The target is an Hpt domain-containing protein from Cohaesibacter.

Target sequence: MAEADGDVIDLSHLDRQTMGDVSLQVEVLKLFAQQIQGKAEGLDAGRSDLRDFAHSIKGAARGIGALRVARAAEALEQCEGDAAALIEALKQEMRLAVVEVETILAARGAGV

Starting binder sequence: QSPLSRFLIKYGLDSKNIRGYAALKRGDIELARRFFAEDDDASEEDRRQFELLPEIVKAEKAQ

Modelled complex:
């Protein structure tokens, strides 16, 4: 059961953000997957900019409708103590989001 | 990479940038400026780049 409070990517949200422009949806989804993959590789407790890094992940996720990623990023952004569990939770959501973006793109014939 | 991709890479995938660019692609420049102006945290450089966006979209459409 992977559909708890909504899909990993809220496509209704994305459609509203892009005014129904499918070509724009494809482009922002591709950029999101690329950026999230790169950011997940750099996400660790030793970053001196961890709060700002989480904030940037949150902004991109809210923009495209990856609301589960956005919530995990917000929790990390607001963390005052040991961030290790929150970092792992965020990485897991980011991985799921990349897979879902790739699935959506393939279904639209926009994947490789 | 398209001019849209370069802009979104530089300024982020947040809601104002996505909605603003959707409006620009439809040719609705006034709506696009409204979306970009709604960000109270916009820096002076952000505001300069907002003014360039219609021209970036126009250049892409000219190709």
């Amino acid at each position: 059961m992977a559909e708890a409070d909504g899909d990993v990517i809220d496509l209704s949200h994305l459609d509203r953000q892009t005014m129904g422009d499918v070509s724009l949806q494809v482009e922002v989804l591709k950029l999101f997957a690329q950026q999230i993959q790169g950011k997940a590789e750099g996400l660790d407790a030793g970053r001196s900019d961890l709060r700002d890094f989480a904030h940037s992940i949150k902004g991109a996720a809210r923009g495209i409708g990856a609301l589960r990623v956005a919530r995990a990023a917000e929790a990390l952004e607001q963390c005052e103590g040991d961030a290790a569990a929150l970092i792992e939770a965020l990485k897991q959501e980011m991985r799921l989001a990349v897979v879902e973006v790739e699935t959506i793109l393939a279904a639209r014939g926009a994947g490789v | 990479q398209s001019p849209l991709s370069r802009f979104l890479i530089k300024y982020g995938l947040d809601s104002k940038n996505i909605r603003g660019y959707a409006a620009l692609k439809r040719g609705d420049i006034e709506l696009a400026r409204r979306f970009f102006a709604e960000d109270d945290d916009a820096s002076e450089e952000d505001r300069r780049q907002f003014e360039l966006l219609p021209e970036i979209v126009k250049a892409e459409k000219a190709q």

Every structure here comes from a model, and every effect on binding is predicted from those structures rather than measured.

Say we engineer L8F into the binder's first helix, where L8 rests against target L31. Is the prediction a gain, a loss, or no real change in binding? A gain, and this mutant becomes the current lead. F8 keeps L31 and also reaches target V28, so the larger ring probably covers more of this hydrophobic patch.

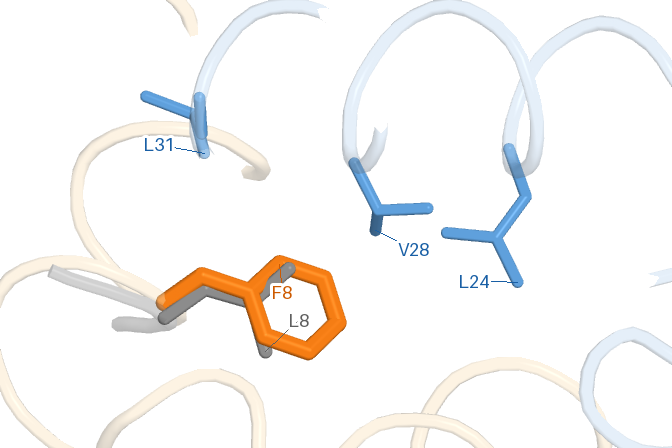
L8F beside target L24, V28 and L31, with the old side chain gray, the new one orange and target residues blue. Here and below, any dashes link polar atoms that lie close in one sampled model; the text counts only contacts that most of the models share.

Binder L13 packs against target V28, L31, F32 and A60, K25 forms a salt bridge with target D21 and a hydrogen bond to S23, and Q49 has no steady contact. Does L13D+K25Y+Q49D disrupt association? Yes, it is predicted to be severely disrupted, with no reliable pose. Burying a charge and losing a salt bridge are both plausible causes, but this mutant cannot separate them.

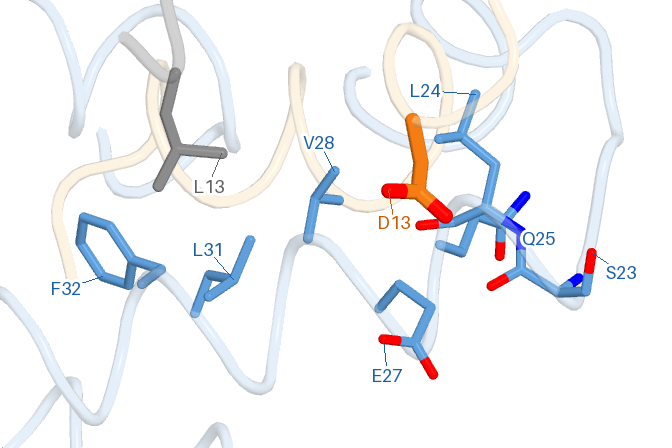
L13D overlaid on the earlier pose, with target residues including V28, L31 and F32.

Binder R19 lies against target Q17, while E45 and D46 lack steady contacts. How does R19W+E45D+D46A affect binding? Very unfavourably: predicted binding suffers greatly, and the model cannot place the binder confidently. Tryptophan may fit poorly beside polar Q17, or the other mutations may unsettle the binder's fourth helix.

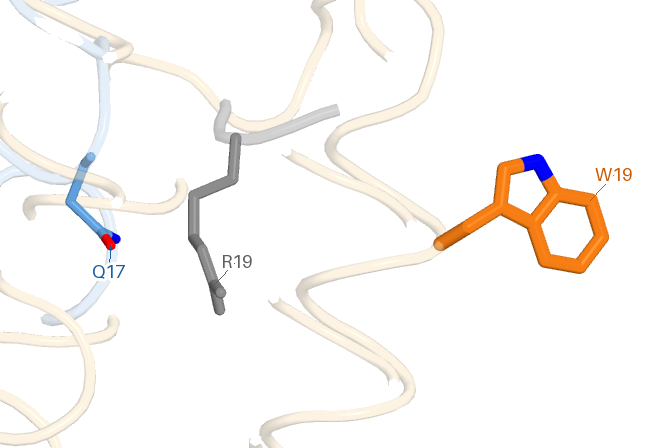
R19W overlaid on the earlier pose, beside target Q17.

Does D14L, at a loop residue touching target G59, strengthen the binder's hold? No, predicted binding stays roughly where it was, and the lead stands. L14 also touches G59, and binder R19 gains a hydrogen bond to target Q17, with no evident net benefit.

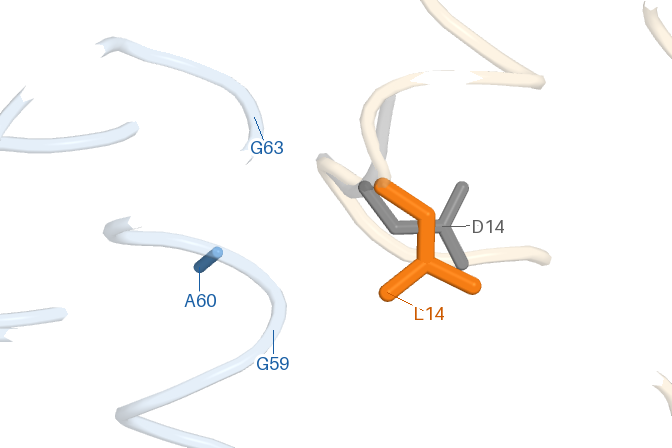
D14L with target G59, A60 and G63.

Say we introduce K25Y+L31M+D46Q, where binder K25 bonds with target D21 and S23, binder L31 grazes target M19, and D46 has no steady partner. Gain, loss, or no real change? A large predicted loss, leaving no dependable pose. Tyrosine cannot supply lysine's positive charge, a possible cause, although the other mutations may contribute.

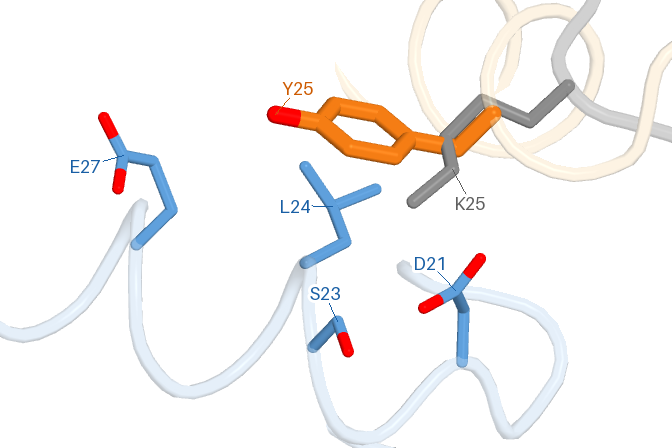
K25Y with target D21, S23, L24 and E27.

Binder D40 sits in a loop without steady target contact. Does D40G disrupt association? No, association is predicted to be essentially unaffected, and the mutation is not kept. Glycine makes no lasting contact either, which suggests this side chain matters little to the interface.

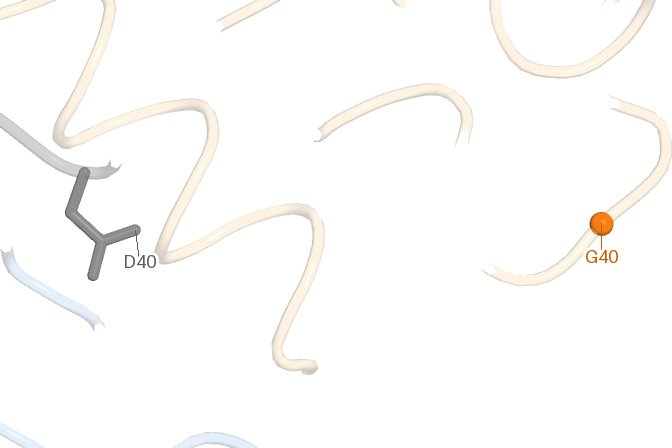
D40G with the old binder overlaid on the new pose, and no target residue close enough to draw.

What is the effect of S5I, at a first-helix serine that only brushes target L31? Neutral: predicted binding is about the same, so serine stays. I5 merely skims target E27 and L31, apparently too lightly for its hydrophobic bulk to help.

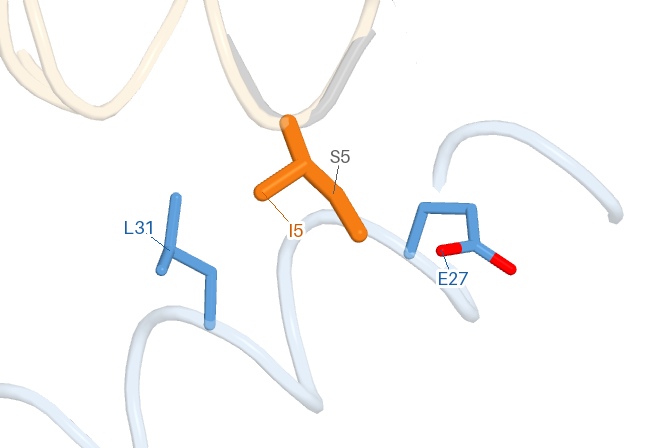
S5I beside target E27 and L31.

Binder S2 grazes target E27, L13 fills the patch of target V28, L31, F32 and A60, and D14 touches target G59. Does S2T+L13E+D14N strengthen the hold? No, predicted binding gets far weaker, and no trustworthy pose emerges. Glutamate among nonpolar residues is the likeliest cause, since the other mutations are conservative, but it is not tested alone.

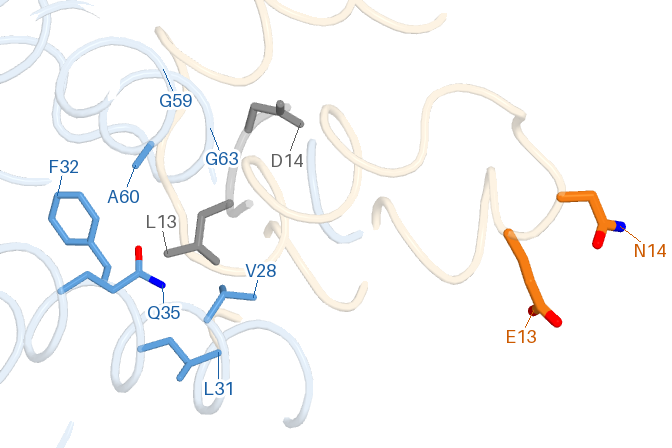
L13E and D14N overlaid on the earlier pose, with target residues including V28, L31, F32, G59 and A60.

Say we make F8L+D14P+D41E, where binder F8 meets target V28 and L31, D14 meets G59, and D41 just reaches H55. Gain, loss, or no real change? A large predicted loss. L8 retains only L31, P14 hardly touches G59, and E41 has no steady contact. Binder L4 leaves target E27, although S5 gains a hydrogen bond to it and K25 meets target L24. Reduced packing or a proline-constrained loop could be responsible.

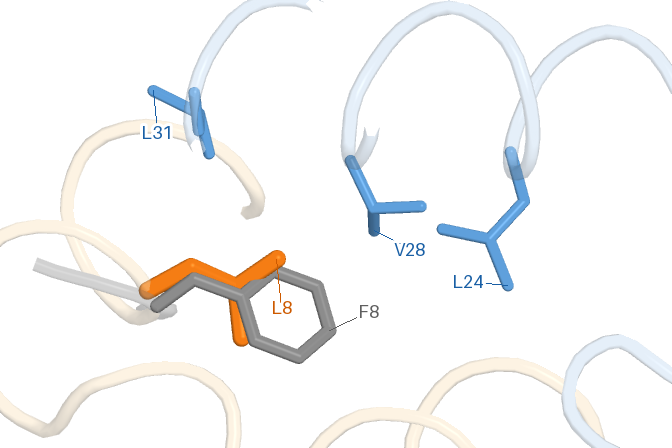
F8L with target L24, V28 and L31.

Binder L13 occupies its hydrophobic patch, R26 lies against target M19, and D46 has no steady contact. Does L13A+R26Q+D46E disrupt association? Yes, the predicted disruption is severe. Q26 keeps M19 and E46 stays unengaged, but A13 only brushes target Q35, A60, G63 and I64. Binder L4 loses target L24 and E27, while I18 gains V28. Alanine is probably too small here, though its effect is not isolated.

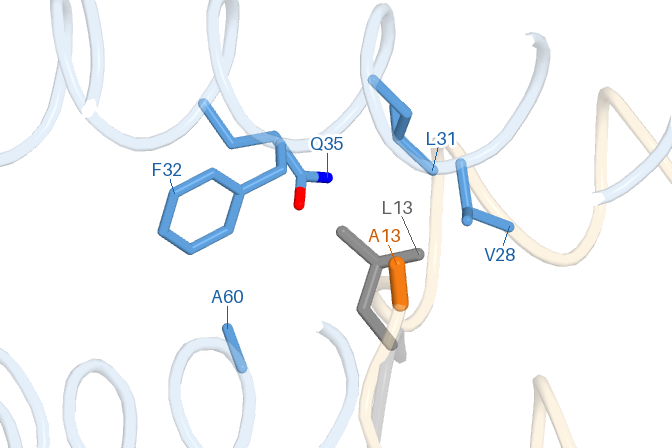
L13A with target V28, L31, F32, Q35 and A60.

Binder S15 hydrogen-bonds to target Q17, I18 packs against Q17 and G63, and Q49 has no steady partner. How does S15E+I18L+Q49M affect binding? Unfavourably: predicted binding suffers. E15 has a backbone hydrogen bond to Q17 and touches target R62, L18 meets target T18, L24, V28 and G63, and M49 remains unengaged. Binder F8 gains target E27, and I9 and L13 gain Q35, but L4 loses L24 and E27, and L13 loses V28. The new contacts seem not to repay the disturbed packing.

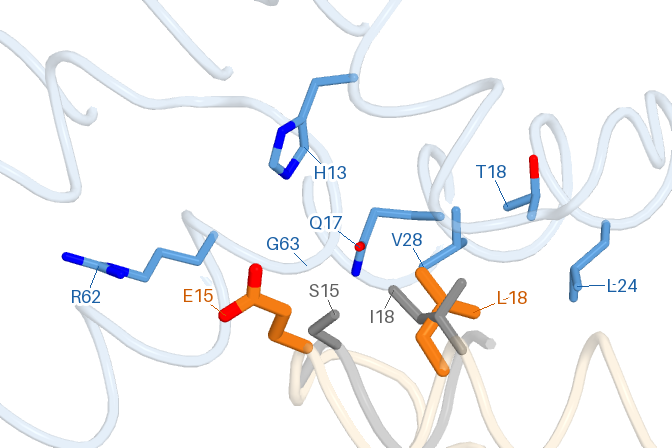
S15E and I18L with target residues including Q17, T18, L24, V28, R62 and G63.

Binder D41 grazes target H55, while neighbouring A42 and fourth-helix P54 lack steady contacts. Does D41E+A42I+P54V strengthen the hold? Yes, it greatly strengthens predicted binding, and this mutant becomes the current lead. None of the new residues steadily touches the target. Elsewhere, binder S5 gains a hydrogen bond to target E27, I18 gains V28, and L4 loses L24. These shifts hardly explain so large a gain. Replacing a helical proline may steady the fold, but no single mutation can be credited.

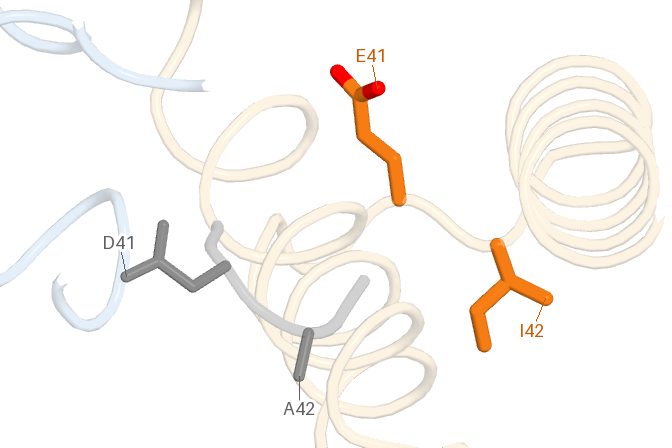
D41E and A42I with the old binder overlaid on the new pose, and no target residue close enough to draw.

Say we put F8L alone into this lead, where F8 covers target L24, V28 and L31. Gain, loss, or no real change? No real predicted change, and F8 stays. L8 touches only L31, so the ring's wider reach, helpful in the starting binder, appears dispensable here.

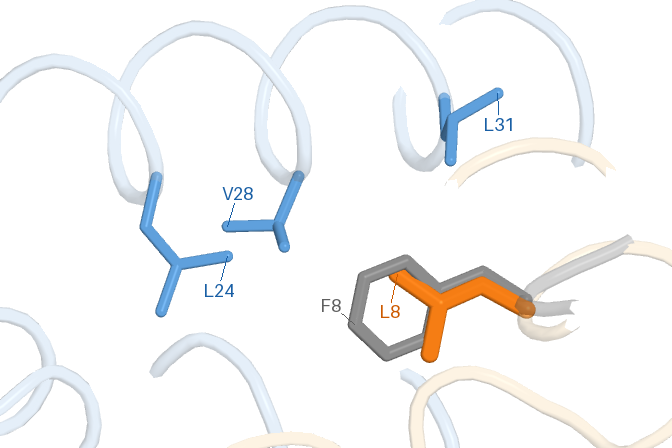
F8L beside target L24, V28 and L31.

Binder I9 rests on target L31, while P3 and R34 have no steady contacts. Does P3L+I9E+R34S disrupt association? No, predicted association is little affected, and the lead is unchanged. L3 and S34 remain unengaged, E9 skims target L31 and Q35, and binder S5 loses its hydrogen bond to E27. Position 9 may be exposed enough to tolerate a charge.

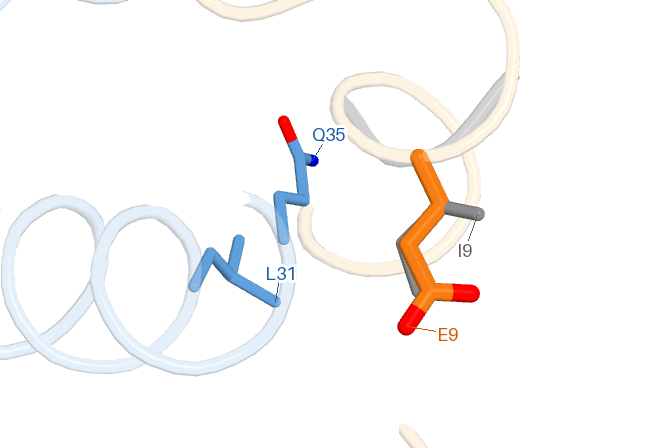
I9E with target L31 and Q35.

What is the effect of I29R, at a third-helix residue without steady target contact? Neutral: predicted binding is essentially unaltered, and I29 stays. Arginine finds no lasting partner either, probably because the position lies outside the interface.

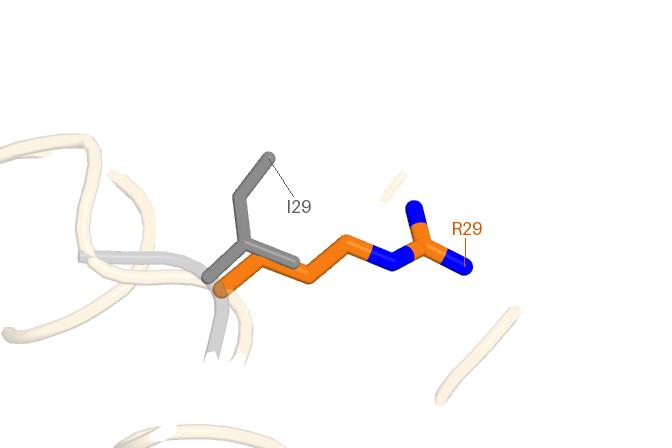
I29R, with no target residue close enough to draw.

In the current lead, binder D14 lightly touches target G59 and G63. Does D14L strengthen the hold in this setting? No, predicted binding gets far weaker. The pose shifts, L14 lands on target V28, binder F8 loses L24 and V28, and S5 loses L31. Leucine may draw the loop toward the hydrophobic patch in this lead, but it was harmless earlier, so its cost seems to depend on the surrounding sequence.

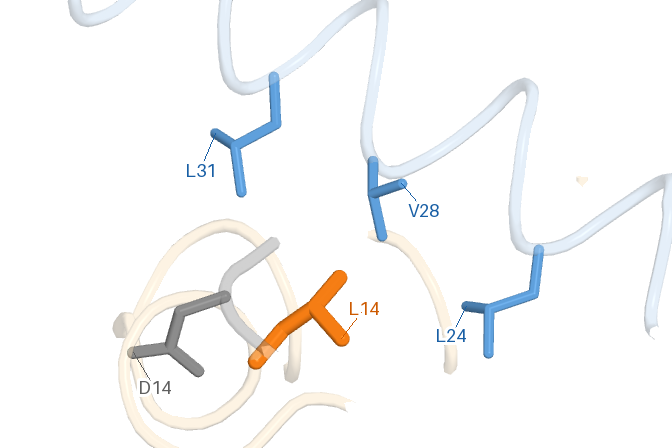
D14L with the old binder overlaid on the new pose, beside target L24, V28 and L31.

Say we engineer I9V+I18V+K25G, where binder I9 meets target L31, I18 meets Q17, V28 and G63, and K25 forms a salt bridge with D21. Gain, loss, or no real change? A large predicted loss, with no credible pose. The valines offer less packing surface, while glycine removes the charge and may loosen the helix. Any of these could contribute.

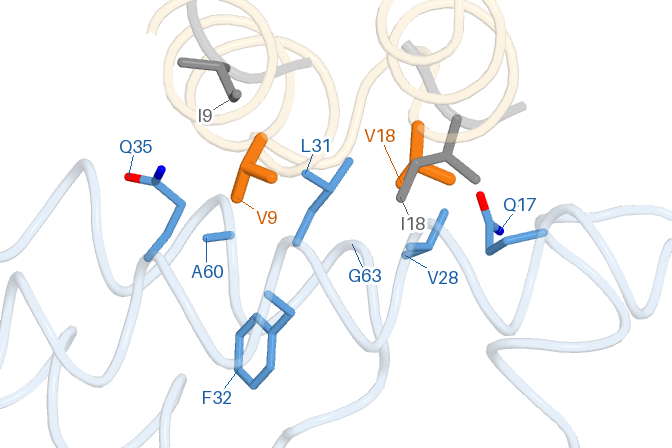
I9V and I18V with target residues including Q17, V28, L31 and G63.

Does Q1M, at the binder's N-terminus where there is no steady target contact, disrupt association? No, predicted association is about the same, and Q1 stays. Methionine is equally unengaged, as might be expected at a free chain end.

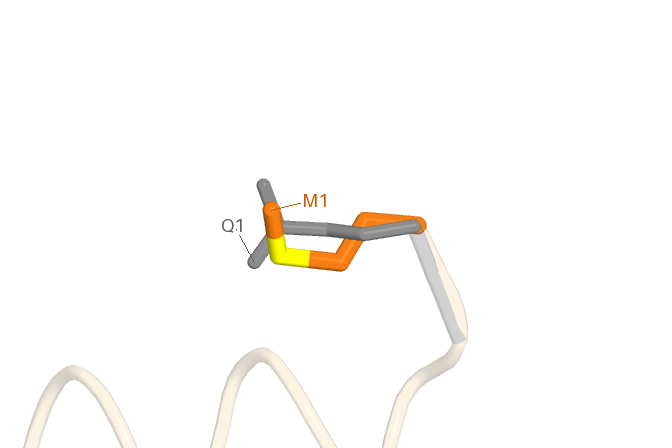
Q1M, with no target residue close enough to draw.

The best design overall carries L8F+D41E+A42I+P54V. It has a confidently modelled interface and is predicted to bind far better than the starting binder.

Final binder sequence: QSPLSRFFIKYGLDSKNIRGYAALKRGDIELARRFFAEDDEISEEDRRQFELLVEIVKAEKAQ

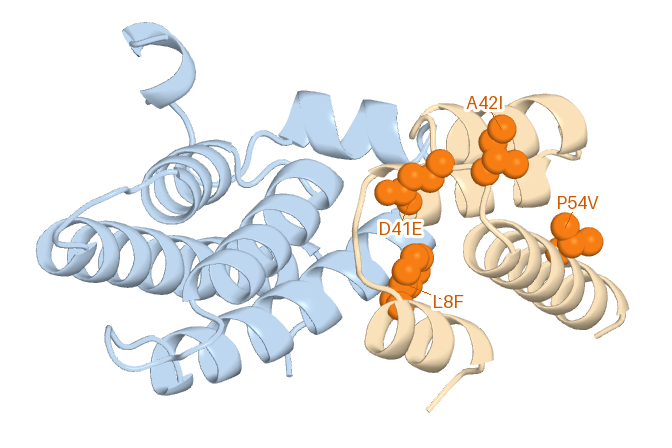
The final complex, with the target pale blue, the binder pale orange and side chains that differ from the start as orange spheres.

The predictions favour a binder that covers the target's hydrophobic patch at L24, V28, L31, F32 and A60. Binder position 13 appears to need a sizeable nonpolar side chain such as leucine. Position 8 suits phenylalanine, with leucine tolerated in the final design, and isoleucine at 18 spans target Q17, V28 and G63. Around this core, the favoured design pairs binder K25 with target D21, hydrogen-bonds S15 to Q17, and sets A22, A23, R26 and F35 against target M19. Binder S2 and S5 hydrogen-bond to target E27, although the S5 bond seems expendable.

The predictions argue against acidic or very small residues at binder position 13, losing the lysine at 25, and replacing I18 or R19, though all these were tested only alongside other mutations. Leucine at 14 is unfavourable in the final design even alone. Positions 1, 29 and 40 appear tolerant, whereas E41, I42 and V54 are worth keeping together, since they bring a large predicted gain without steady target contacts of their own.